# Editing a nanobody against a Sphingomonas DUF3572 protein

The surface this nanobody covers is largely helical: a patch of leucine, isoleucine and alanine side chains, bordered by polar residues and the target's N-terminal loop. The target is a DUF3572 family protein from Sphingomonas, or possibly one domain of it.

Target sequence: MPVTTPTDAVSLGLIALATAVSDERRARRFLNLTGIGTEELRARAADPAILAALIRFLEAFEPDLVEVAGEIGVKPDELVAARRALEEAEQQ

Starting nanobody: QVQLQESGGGSVQPGGSLTLSCAASGYTDRVLLFGWFRQAPGKENEGVAAIFIGLDFITYADSVKGRFTISRDNAKDTVYLRMNSLKPEDTAIYYCASVVRDYSTGRAKLYWGQGTQVTVSS

A model of the two together, with the target as the first chain:
Amino acid sequence: MPVTTPTDAVSLGLIALATAVSDERRARRFLNLTGIGTEELRARAADPAILAALIRFLEAFEPDLVEVAGEIGVKPDELVAARRALEEAEQQ
Amino acid sequence: QVQLQESGGGSVQPGGSLTLSCAASGYTDRVLLFGWFRQAPGKENEGVAAIFIGLDFITYADSVKGRFTISRDNAKDTVYLRMNSLKPEDTAIYYCASVVRDYSTGRAKLYWGQGTQVTVSS
């Protein structure tokens, strides 16, 4: 029985983060490109800034965005919407 | 095939406690995340608590911090949600979810349980 995927941006971002970094090469690229260290990620994985950075990283390479969205059962547009909401929360 | 089965739901009065369990089976490879989510009537699904296995990281929704505790029994592949000081606002169907990676394909997948009802009312 399908259950609707959560729509709150932090939850979707965290699910996307877990999914995206399960690929070791993608995880290394993400950390290298953003400058986020592994200790920072451990401390701040649910921080809107970290989750938004993850989704921006996926948006920069559409095949990754499409793949991660498919793996978690959402449309790519839902990840983009979550990133926008996370950025809005960050400003507050 | 990964399967998740929740249990422990029920009815309690405000201030009461419940512990939910999520038994996981059928893993082909590595679990990356366990989470509890809930959907109240007329509302969208929302995250309640999660364990990010590879980061040794636990997070809670602001509305449940200090009242709910997520934990994992590694030996039994079971995740728990201990809910204290329950409020009417906590009334919802609670779902367990897991992100699991298959090393042979390199692909992850999000799996959901069927849900268990929690009702908090006088």

Every structure here is modelled, and every statement about binding rests on a computed assessment of the interface, not a measurement. Numbering runs sequentially along each chain, not by an antibody scheme. Each step edits the binder's template, meaning the best design so far, and is compared with it.

## Step 1: threonine 59 to valine

This CDR2 edit is predicted to weaken binding. Thr59 rests against target Ala46. Valine, with a methyl in place of the hydroxyl, keeps that contact and reaches target Leu14, but binder Leu33 loses Leu14 and binder Phe57 loses Ala46. The new contact may come at its neighbours' expense. The template keeps threonine.

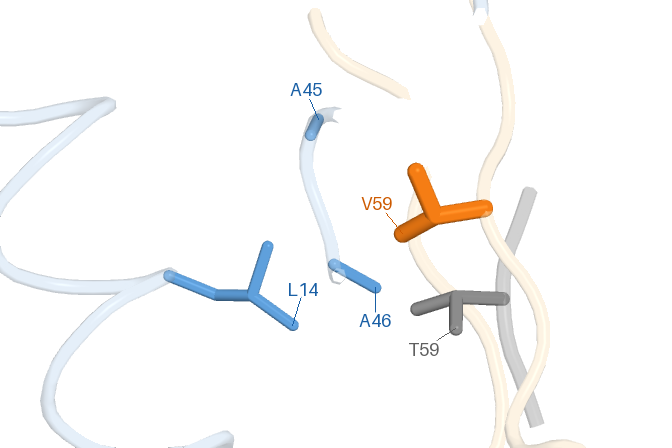
Threonine 59 to valine near Leu14 and Ala46, with the old side chain gray, the new one orange and target residues blue. Dashes in these pictures mark polar contacts in a single prediction; the text counts only contacts that most of the models share.

## Step 2: leucine 110 to threonine

Threonine at this CDR3 position is expected to reduce affinity sharply. Leu110 lies against target Ile15 and Ile72 and makes a main-chain hydrogen bond with Glu71. The shorter, more polar threonine only grazes Ile15, probably leaving this hydrophobic spot poorly covered. Binder Leu33, Leu55 and Phe57 also lose contacts. Leucine stays.

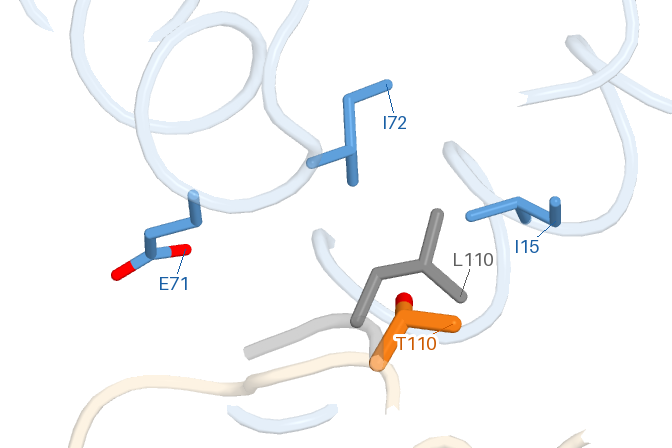
Leucine 110 to threonine beside target Ile15, Glu71 and Ile72.

## Step 3: phenylalanine 52 to methionine

This CDR2 edit is predicted to be tolerated, leaving binding about the same. Phe52 covers target Leu14, Leu17 and Ala18; methionine retains Leu17 and Ala18. A flexible hydrophobic chain seems able to stand in for the ring, but with no clear gain the template is unchanged.

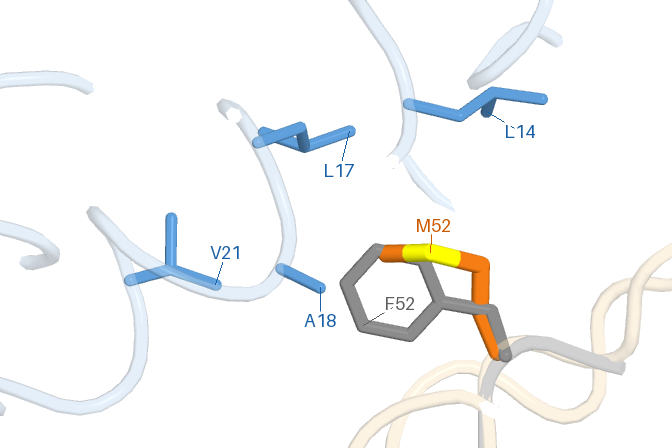
Phenylalanine 52 to methionine among target Leu14, Leu17 and Ala18.

## Step 4: leucine 110 to valine

The valine variant is predicted to bind far more weakly. It still touches target Ile15 and Ile72, and binder Trp112 gains Ile15, but the main-chain bond to Glu71 disappears, along with contacts from binder Leu33, Leu55 and Phe57. Valine and threonine are both short and beta-branched, which suggests that leucine's shape matters beyond its hydrophobicity. Leu110 remains.

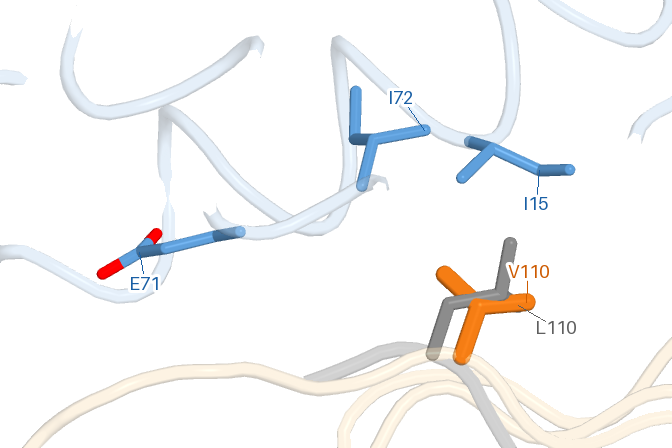
Leucine 110 to valine against target Ile15, Glu71 and Ile72.

## Step 5: leucine 32 to phenylalanine, leucine 33 to serine, leucine 55 to serine, lysine 109 to tyrosine

Together these edits, spanning all three CDRs, are predicted to be severely damaging. In the template, Leu32 touches target Ser22, Leu33 covers Leu14 and Ala18, Leu55 meets Leu41 and Arg42, and Lys109 brushes Glu71. The variant cannot be placed reliably on the target. Lost hydrophobic bulk is a plausible cause, though no edit is isolated. None is kept.

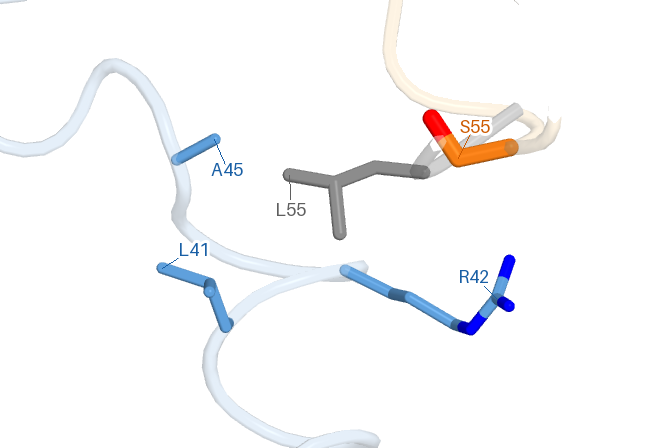
Leucine 55 to serine near target Leu41 and Arg42, with the variant laid onto the earlier design's pose.

## Step 6: leucine 32 to methionine, alanine 50 to valine, phenylalanine 57 to isoleucine, alanine 108 to methionine

This set is expected to reduce affinity greatly. Met32 keeps target Ser22, and Val50 in CDR2, like alanine, only skims Leu14. Position 57, also in CDR2, moves from target Ala45 and Ala46 to Leu41 and Arg42, while binder Leu55 loses Arg42. In CDR3, position 108 trades target Thr19 for Ser22 and Glu71. Crowding is possible, but blame cannot be apportioned. The template stands.

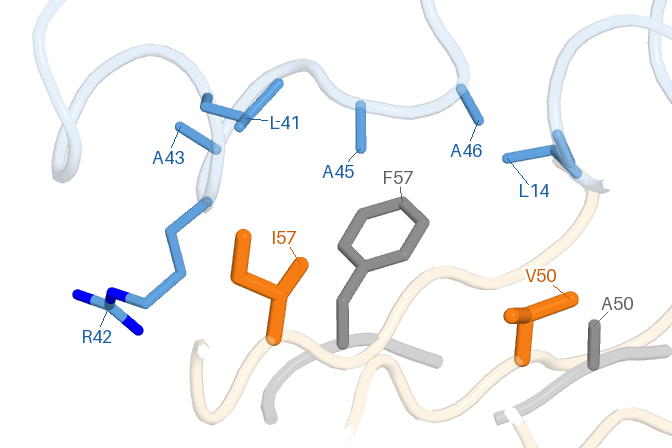
Phenylalanine 57 to isoleucine and alanine 50 to valine, with target Leu14, Leu41, Arg42, Ala45 and Ala46.

## Step 7: leucine 33 to phenylalanine, phenylalanine 52 to tryptophan, leucine 55 to isoleucine, phenylalanine 57 to tyrosine

These CDR1 and CDR2 edits are predicted to weaken binding substantially. Trp52 keeps phenylalanine's partners, but Phe33 retains only target Ala18 and Ile55 only Leu41. Tyr57 leaves target Ala45 and Ala46 for Thr38 and Arg42, hydrogen bonding to the Thr38 backbone. The larger rings may jointly unsettle the fit, and the set is dropped.

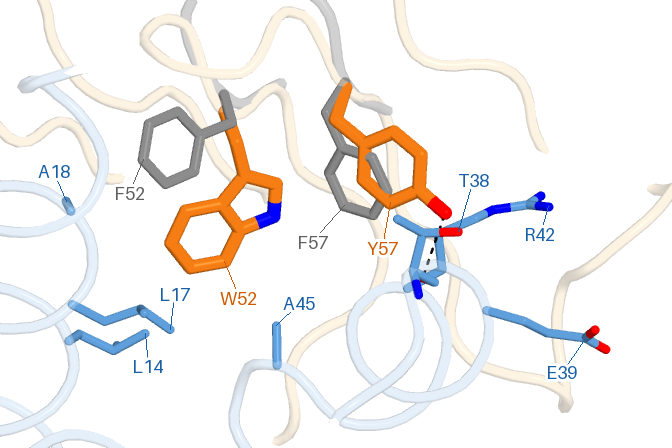
Phenylalanine 57 to tyrosine and phenylalanine 52 to tryptophan near target Leu14, Leu17, Thr38 and Arg42, with the old binder laid onto the new pose.

## Step 8: alanine 108 to asparagine

Asparagine here in CDR3 is predicted to be very damaging. Ala108 simply touches target Thr19, whereas the amide group allows hydrogen bonds with the Thr19 backbone, Ser22 and Glu71. Meanwhile binder Leu33, Leu55 and Phe57 lose target Leu14, Arg42 and Ala46, respectively. Local polar gains may not repay looser packing elsewhere. Alanine is retained.

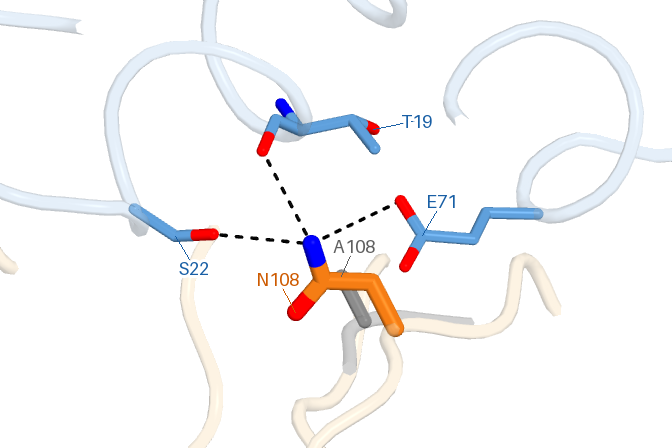
Alanine 108 to asparagine among target Thr19, Ser22 and Glu71.

## Step 9: alanine 108 to arginine

With arginine, the nanobody is predicted to bind much more weakly. Alanine fits against target Thr19, but the variant yields no trustworthy complex. Although target Asp23 and Glu71 offer opposite charges nearby, the long side chain may lack room. The edit is discarded.

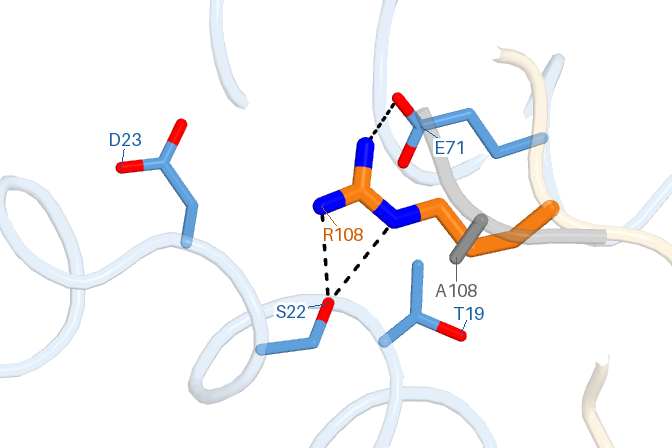
Alanine 108 to arginine near target Thr19, Ser22, Asp23 and Glu71.

## Step 10: arginine 101 to lysine

This CDR3 edit is expected to enhance affinity. Arg101 leans on target Ser22 and hydrogen bonds to its backbone; lysine keeps the bond and the positive charge without the packing. Its slimmer tip may fit more easily, though the contacts do not explain the gain. Lys101 enters the template.

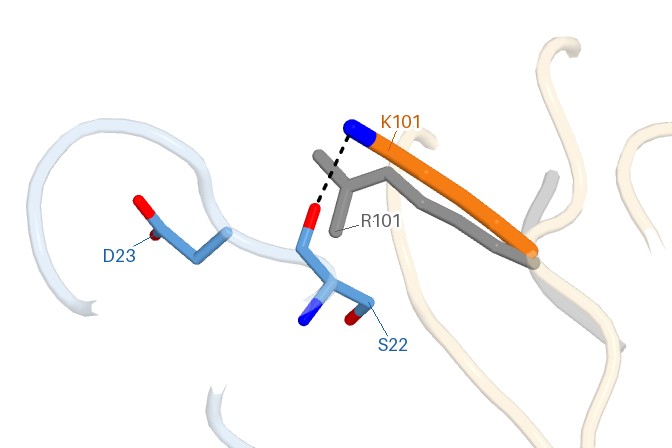
Arginine 101 to lysine beside target Ser22 and Asp23.

## Step 11: valine 99 to leucine

Leucine at this CDR3 position is predicted to strengthen binding. Val99 touches target Ala18 and Thr19, and the longer leucine also reaches Ile15, plausibly filling the hydrophobic centre better. Binder Arg30 and Lys101 gain hydrogen bonds with target Ser22. In exchange, binder Arg107 loses its salt bridge to Glu71, Ala108 leaves Thr19, and Leu110 leaves Ile72. Leu99 is carried forward.

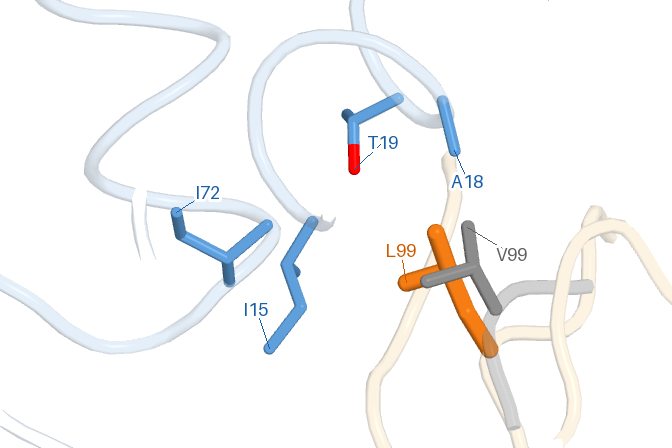
Valine 99 to leucine over target Ile15, Ala18 and Thr19.

## Step 12: glycine 54 to asparagine

This CDR2 edit is expected to reduce affinity. Gly54 hardly meets target Arg42, while asparagine sits on Ala18 and bonds to its backbone. Binder Phe52 and Leu55 gain contacts, but Leu33 loses target Leu14 and Ala18, and binder Gly47 loses its bond to Ser11. The added side chain seems to displace existing packing. Glycine stays.

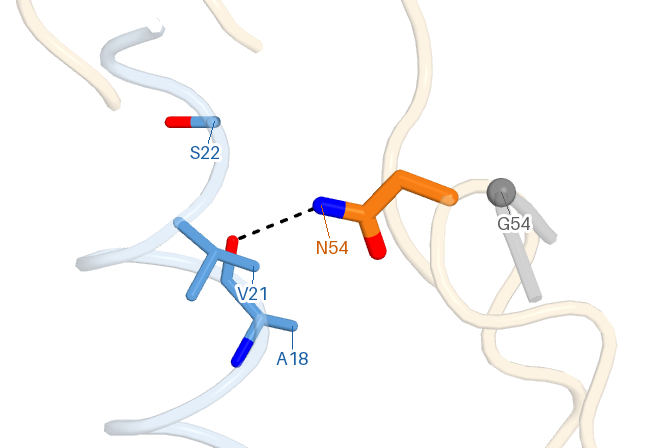
Glycine 54 to asparagine near target Ala18, Val21 and Ser22.

## Step 13: alanine 108 to asparagine

On the template carrying Leu99 and Lys101, this edit is predicted to weaken binding greatly. Asparagine preserves alanine's present main-chain bond to target Glu71, touches Thr19, and adds bonds to Ser22 and Glu71. However, binder Arg30 loses Ser22, Leu33 loses Leu14, and Phe52 loses Leu17. As in step 8, the cost appears to fall elsewhere, and alanine remains.

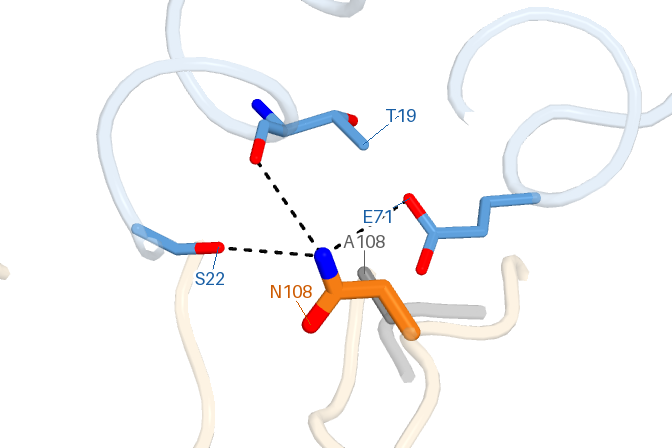
Alanine 108 to asparagine with target Thr19, Ser22 and Glu71.

## Step 14: leucine 33 to asparagine

A large drop in affinity is expected from this CDR1 edit. Leu33 covers target Leu14 and Ala18, whereas asparagine makes no lasting contact, and binder Phe52 and Leu55 lose packing too. A polar amide is probably a poor partner for this nonpolar patch. Leucine is kept.

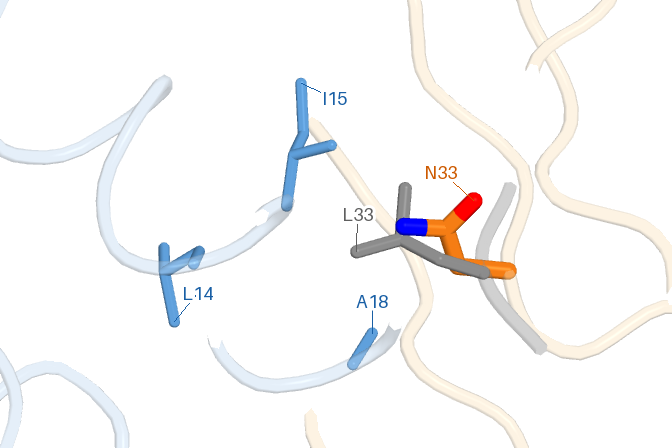
Leucine 33 to asparagine facing target Leu14, Ile15 and Ala18.

## Step 15: leucine 55 to arginine

This CDR2 edit is predicted to be highly damaging. Leu55 nestles against target Leu41 and Arg42; with arginine, no dependable binding arrangement emerges. Placing a positive charge beside a leucine and another arginine is a likely difficulty. The template keeps Leu55.

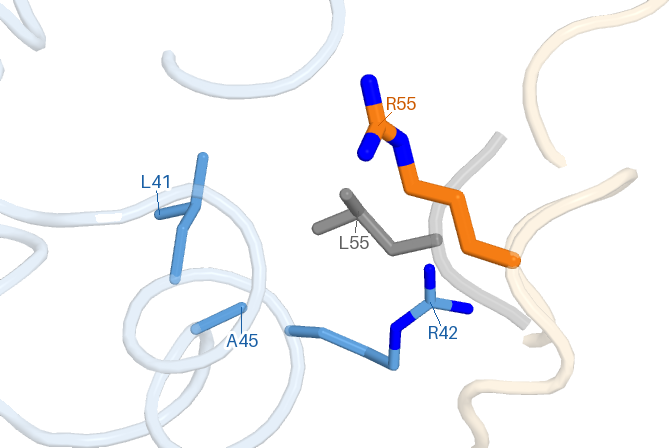
Leucine 55 to arginine near target Leu41, Arg42 and Ala45.

## Step 16: leucine 32 to asparagine, phenylalanine 34 to alanine, phenylalanine 52 to leucine, alanine 108 to asparagine

The combined variant is predicted to bind more tightly. In CDR1, Asn32 only brushes target Ala18 and Ser22, where leucine packed, and position 34 has no stable target contact before or after. Leu52 preserves the contacts with target Leu14, Leu17 and Ala18. Asn108 keeps the main-chain bond to Glu71, packs against it and Thr19, and bonds to Ser22. Binder Leu33 shifts from Leu14 to Ile15.

Since Asn108 alone is predicted to be damaging on earlier templates, its smaller companions may let it settle, but no single edit can be credited. All four join the template.

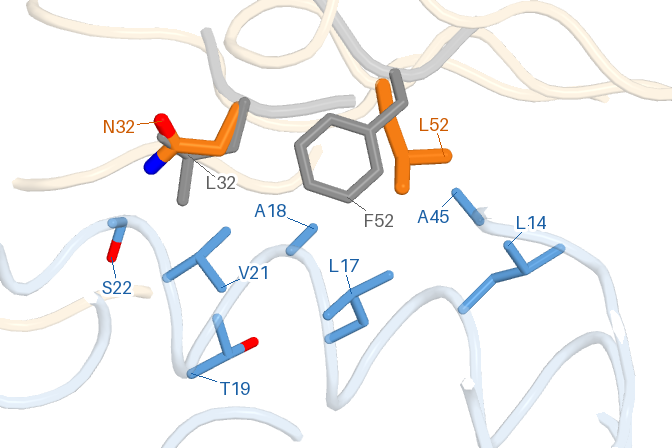
Phenylalanine 52 to leucine and leucine 32 to asparagine, with target Leu14, Leu17, Ala18 and Ser22.

## Step 17: asparagine 108 to leucine

This edit is predicted to weaken binding. Leucine keeps the contacts with target Thr19 and Glu71, including the main-chain bond, but can only press against Ser22 where asparagine hydrogen bonds. In this template, the polar rim seems to prefer the amide. Asn108 stays.

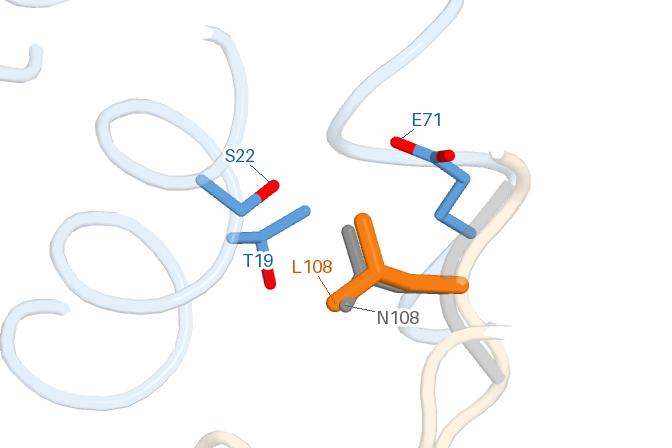
Asparagine 108 to leucine among target Thr19, Ser22 and Glu71.

## The resulting design

The best design is the step 16 template, carrying Asn32, Ala34, Leu52, Leu99, Lys101 and Asn108. It is predicted to bind far more tightly than the starting nanobody, with a confidently modelled interface.

Final sequence: QVQLQESGGGSVQPGGSLTLSCAASGYTDRVNLAGWFRQAPGKENEGVAAILIGLDFITYADSVKGRFTISRDNAKDTVYLRMNSLKPEDTAIYYCASLVKDYSTGRNKLYWGQGTQVTVSS

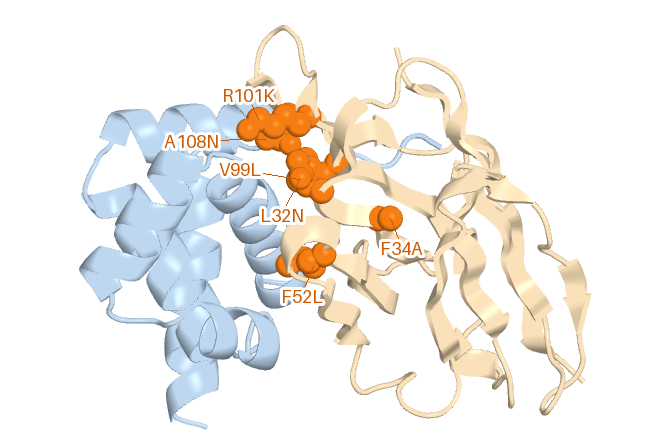
The final complex, with the target pale blue, the binder pale orange and side chains that differ from the start as orange spheres.

## What this target wants from a binder

The predictions favor leucine-like side chains at binder positions 33, 52, 99 and 110, covering target Leu14, Ile15, Leu17 and Ala18. Position 52 need not be aromatic. Binder Leu55 and Phe57 extend the packing to target Leu41, Arg42, Ala45 and Ala46. Framework residues, including Phe37, Glu44, Gly47 and Trp112, hold the target's N-terminal region, though they go untested.

At the polar rim around target Ser22 and Glu71, the predictions favor lysine at binder position 101 and asparagine at 108, the latter only alongside its companion edits. They disfavor asparagine at 33 or 54, arginine at 55 or 108, valine at 59, and short beta-branched residues at 110. Above all, they warn against adding hydrogen bonds at the expense of hydrophobic packing.